How do you get a small antibody domain to grip a surface where long, positively charged side chains are interleaved with hydrophobic ones? That is the problem at this site on a bacterial ferredoxin, where arginines and lysines sit among isoleucines, leucines and prolines.

The target sequence: MRRRSFIRLAAMAAMTTATPSSGQASTRTTGQRYLRPPGALPESEFVRRCIHCGQCGEVCPNRCINYFGLENGLASLDTPYITPREKACILCMKCGEVCPSGAIASIPRTITDITEGVRMGRAQVDKRLCLSYQGKTCGVCYRACPLPDLALRVGMLEQPEVLDACVGCGLCERSCIQMPQAIRIIPDQA

The starting nanobody: EVQLVESGGGVVQPGGSLRLSCAASGSTSNLLMMAWYRQAPGKQRELVALIFFDGTTISADSVKGRFTISRVNAKDTVYLQMNSLRPEDTALYYCYMLRELSSSVRNYWGQGTLVTVSS

Residues are numbered sequentially along each chain, without an antibody numbering scheme. All structures and outcomes here are computed, and none is a laboratory measurement. Each variant is compared with the working design, meaning the best one so far.

Valine in place of Met33, in the binder's CDR1, is predicted to weaken binding. Neither residue steadily touches the target, yet contacts with target Asn62, Arg109 and Arg174 disappear elsewhere. Methionine may support the neighboring loops in a way that short, branched valine cannot.

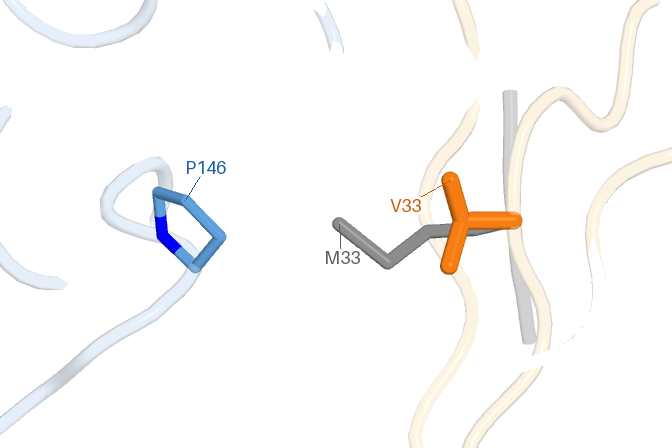
Valine in place of Met33 near target Pro146, with the old side chain gray, the new one orange and the target blue. Dashes in these pictures mark polar contacts in a single prediction; some don't hold up in repeat predictions, and the text doesn't count them.

The variant with glutamate in place of Asn107, in CDR3, is expected to be far less able to bind. Asparagine rests against target Arg143, so an acid might look attractive, but the complex no longer has a reliable predicted arrangement. A nearby opposite charge is evidently not enough.

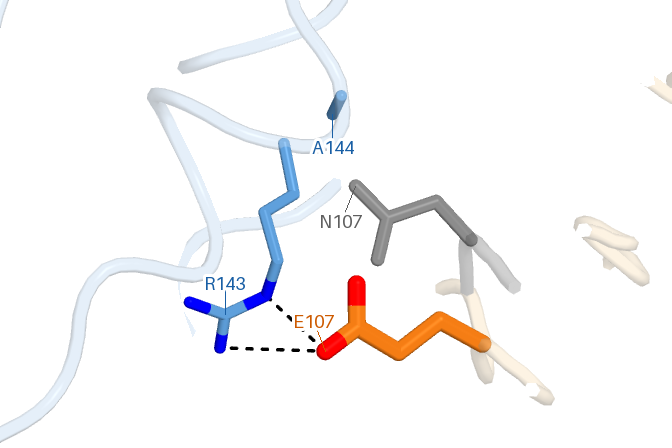
Glutamate in place of Asn107, with target Arg143 and Ala144.

With leucine in place of Glu100, also in CDR3, the nanobody behaves as an equivalent binder in the model. Glutamate forms salt bridges with target Lys87 and Arg174, whereas leucine lies against target Ile90 and Leu171, and the binder docks differently. Hydrophobic contact seems to compensate for the lost charge pairing.

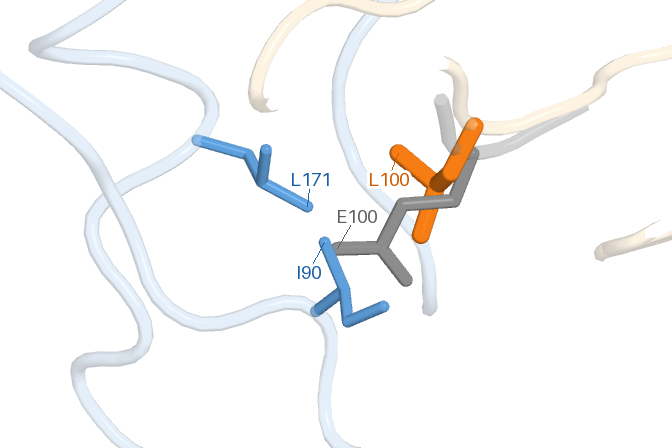
Leucine in place of Glu100, with target Ile90 and Leu171 and the old binder superimposed on the new pose.

Phenylalanine in place of Glu100 leaves predicted binding about as it is. The ring also trades the salt bridges for target Ile90 and Leu171, again in an altered pose. Neither hydrophobic option offers a net gain, so glutamate stays.

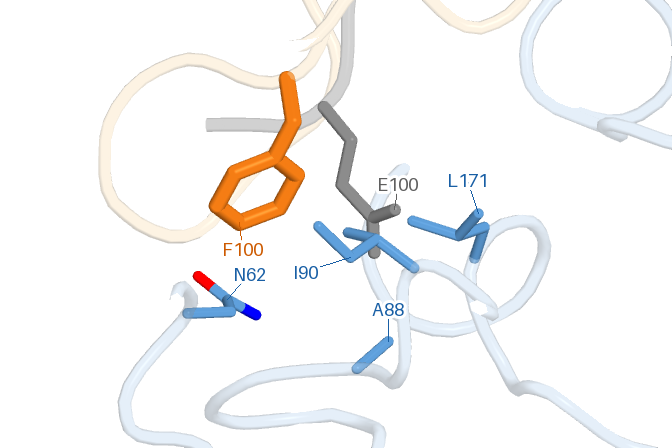
Phenylalanine in place of Glu100, with target Asn62, Ala88, Ile90 and Leu171 and the old binder superimposed on the new pose.

Tryptophan in place of Ser103, further along CDR3, should leave the binder just as able to bind, by the calculation. Serine only grazes target Arg174, and the much larger indole does no more.

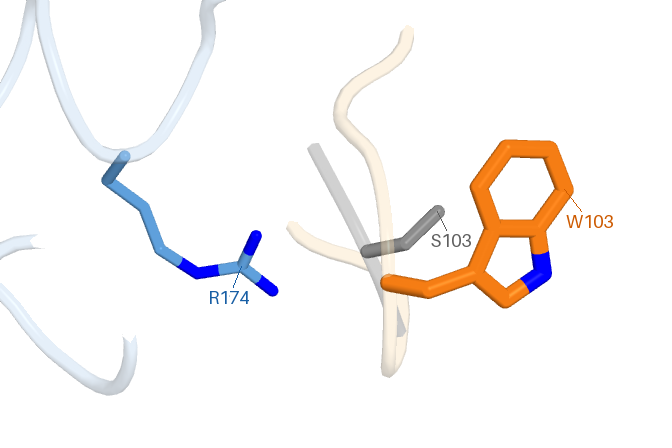
Tryptophan in place of Ser103, with target Arg174.

The variant with asparagine in place of Ser103 is also modelled as an equivalent binder. Even the faint contact with target Arg174 fades, which suggests that this side chain contributes little.

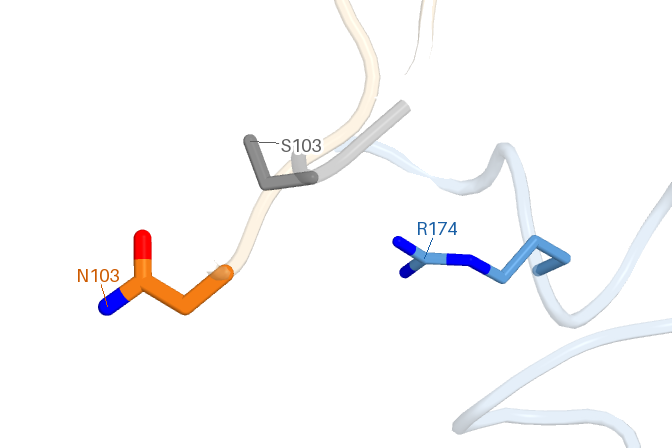
Asparagine in place of Ser103, with target Arg174.

Glutamine in place of Asp54, in CDR2, weakens computed binding. Aspartate sits against target Pro61 and forms a salt bridge with target Lys94; glutamine touches both but cannot pair charges. New contacts elsewhere with target Cys92 and Ser175 come with losses at Asn62, Arg109 and Arg174.

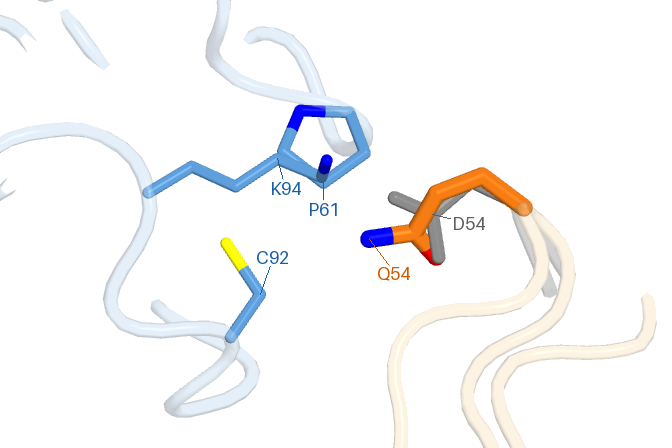
Glutamine in place of Asp54, with target Pro61, Cys92 and Lys94.

Leucine in place of Tyr96, at the base of CDR3, is expected to leave the binder about as capable as before. Tyrosine's hydrogen bond to the backbone of target Arg143 goes, and leucine finds no steady partner. Binder Thr56 also loses its hydrogen bond to target Arg109, so both bonds look dispensable.

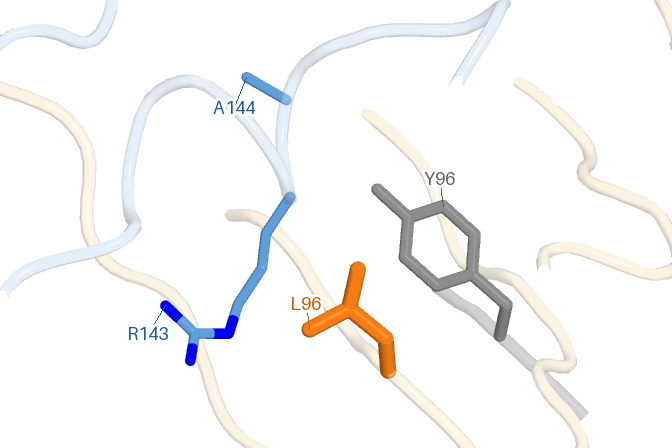
Leucine in place of Tyr96, with target Arg143 and Ala144.

The variant with glutamate in place of Ile58, in CDR2, is modelled as a severely compromised binder. Isoleucine lies against target Arg109, while the mutant has no trustworthy pose. Arginine has a hydrocarbon stem as well as a charged tip, and this spot may need a nonpolar partner.

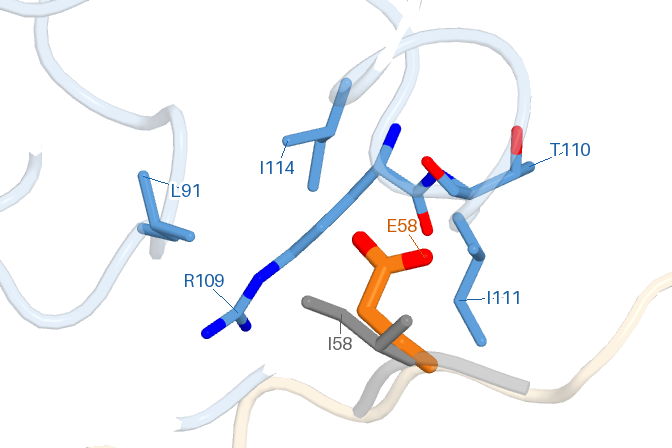
Glutamate in place of Ile58, superimposed on the earlier pose, with target Leu91, Arg109, Thr110, Ile111 and Ile114.

Asparagine in place of Asp54 lowers predicted affinity, and no dependable binding geometry emerges. Asparagine keeps nearly the shape of aspartate but lacks its charge. Taken with the glutamine result, this points to the salt bridge with target Lys94 as what matters.

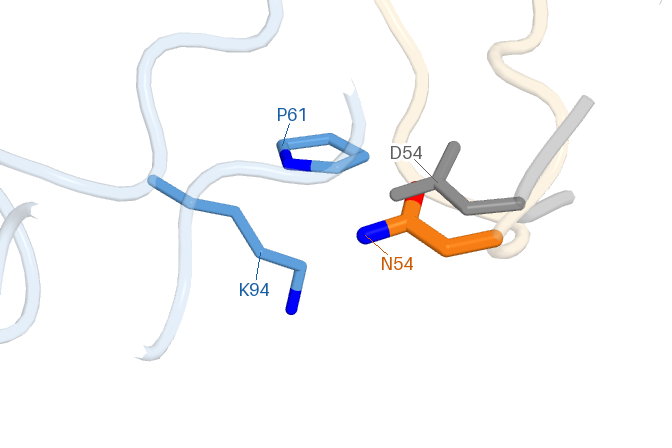
Asparagine in place of Asp54, with target Pro61 and Lys94.

Tyrosine in place of Asn107 is predicted to leave the binder less able to bind. The ring keeps contact with target Arg143 and reaches Val140. Elsewhere, binder Phe52 gains target Cys92 and binder Thr56 loses its bond to target Arg109. These changes do not clearly explain the decline, although both replacements tried here are larger than asparagine.

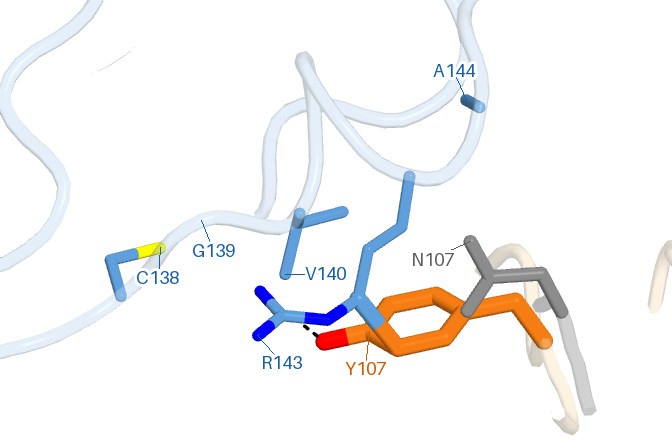
Tyrosine in place of Asn107, with target Cys138, Gly139, Val140, Arg143 and Ala144.

With isoleucine in place of Ser59, in CDR2, the model gives an improved binder. Serine only brushes target Ile111, whereas the new residue makes a backbone-to-backbone hydrogen bond with target Arg109. Isoleucine favors an extended backbone, which may help that pairing. Binder Tyr37 gains a hydrogen bond to the backbone of target Pro146, and binder Thr56 switches its bond from target Arg109 to Lys94. Binder Phe52 picks up target Cys92, while Phe53 lets go of target Asn62 and Ile90. This variant becomes the working design.

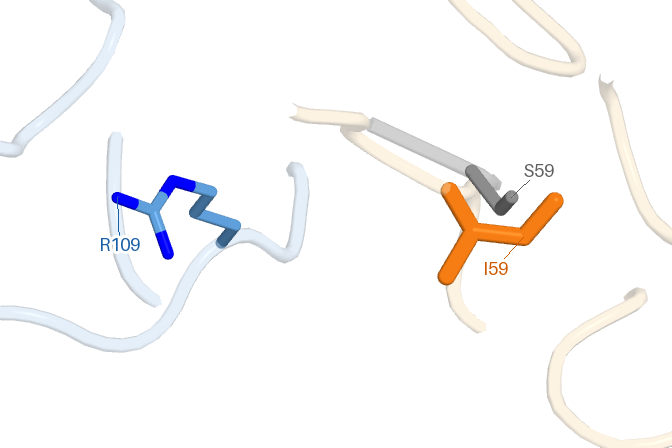
Isoleucine in place of Ser59, with target Arg109.

Asparagine in place of Val105, in CDR3, strengthens predicted binding. Valine rests against target Arg174 and Ser175; the amide keeps the arginine contact and hydrogen bonds to the serine, plausibly a better match for this polar helix surface. Binder Ser104 and Arg45 gain hydrogen bonds to target Arg174 and Asp149, respectively, although CDR2 loses some contacts, including Ile59's backbone bond. The mutation is carried forward alongside Ile59.

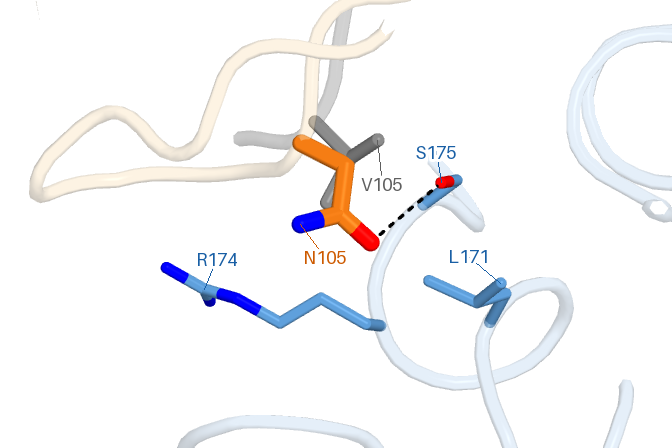
Asparagine in place of Val105, with target Leu171, Arg174 and Ser175.

The variant with asparagine in place of Phe52, in CDR2, is expected to be better able to bind. The ring covers target Ile90, Leu91 and Cys92, while asparagine touches Ile90 and hydrogen bonds to its backbone. Binder Met33 now reaches target Ile90 and binder Phe53 regains target Pro61 and Asn62, though contacts by binder Leu32, Arg45 and Leu98 are lost. The smaller residue may let its neighbors settle closer while satisfying a backbone polar group. It joins the working design.

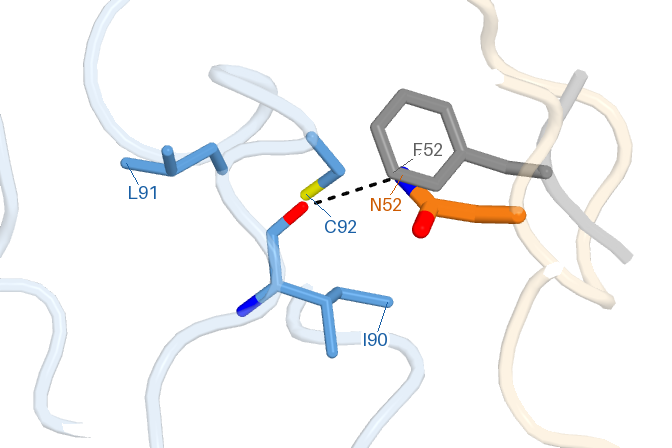
Asparagine in place of Phe52, with target Ile90, Leu91 and Cys92.

Tyrosine in place of Ile58 gives a severely compromised binder in the model, with no credible docking arrangement. In the working design, this isoleucine lies against target Ile114. Since glutamate also fares badly, the position probably needs a compact nonpolar side chain, and isoleucine stays.

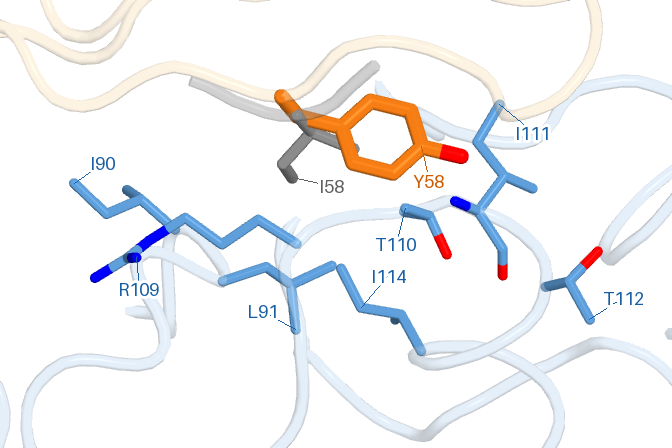
Tyrosine in place of Ile58, superimposed on the earlier pose, with target Ile90, Leu91, Arg109 to Thr112 and Ile114.

The best design overall carries asparagine in place of Phe52, isoleucine in place of Ser59 and asparagine in place of Val105. It is predicted to bind far better than the starting nanobody, and its interface is modelled with confidence.

Its sequence: EVQLVESGGGVVQPGGSLRLSCAASGSTSNLLMMAWYRQAPGKQRELVALINFDGTTIIADSVKGRFTISRVNAKDTVYLQMNSLRPEDTALYYCYMLRELSSSNRNYWGQGTLVTVSS

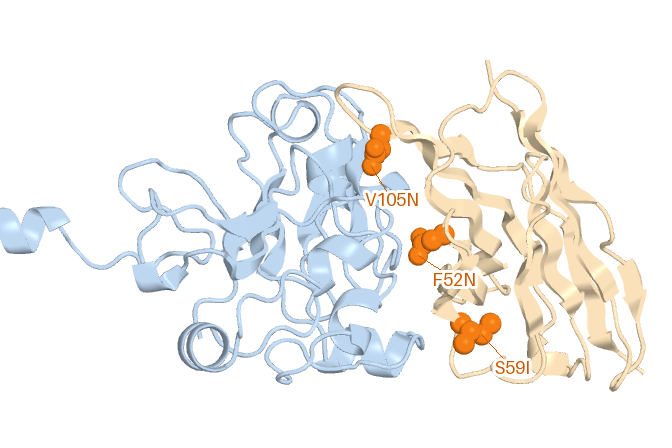
The whole final complex, with the target pale blue, the binder pale orange and the side chains that differ from the start as orange spheres.

So what does this target want? In CDR2, the predictions favor a negative charge at binder position 54 facing target Lys94, a compact hydrophobe at 58 against target Ile114, and a small amide at 52 that bonds to the backbone of target Ile90. They also favor isoleucine at 59, whose backbone pairs with target Arg109 and Ile111 in the final model. Binder Leu32, Met33 and Phe53 supply nonpolar cover for target Ile90.

In CDR3, the binder backbone from 101 to 103 holds target Arg174, with asparagine preferred at 105 beside target Ser175 and at 107 beside target Arg143. Position 100 accepts an acid or, in a different pose, a hydrophobe, and the side chains at 96 and 103 tolerate the changes tried. Framework residues Tyr37, Arg45 and Asp61 add hydrogen bonds, though they remain untested.

The predictions argue against neutralizing Asp54, shortening Met33 to valine, or putting glutamate or tyrosine at 58 or 107. Above all, they give no support for adding an acid simply because a target arginine is close by.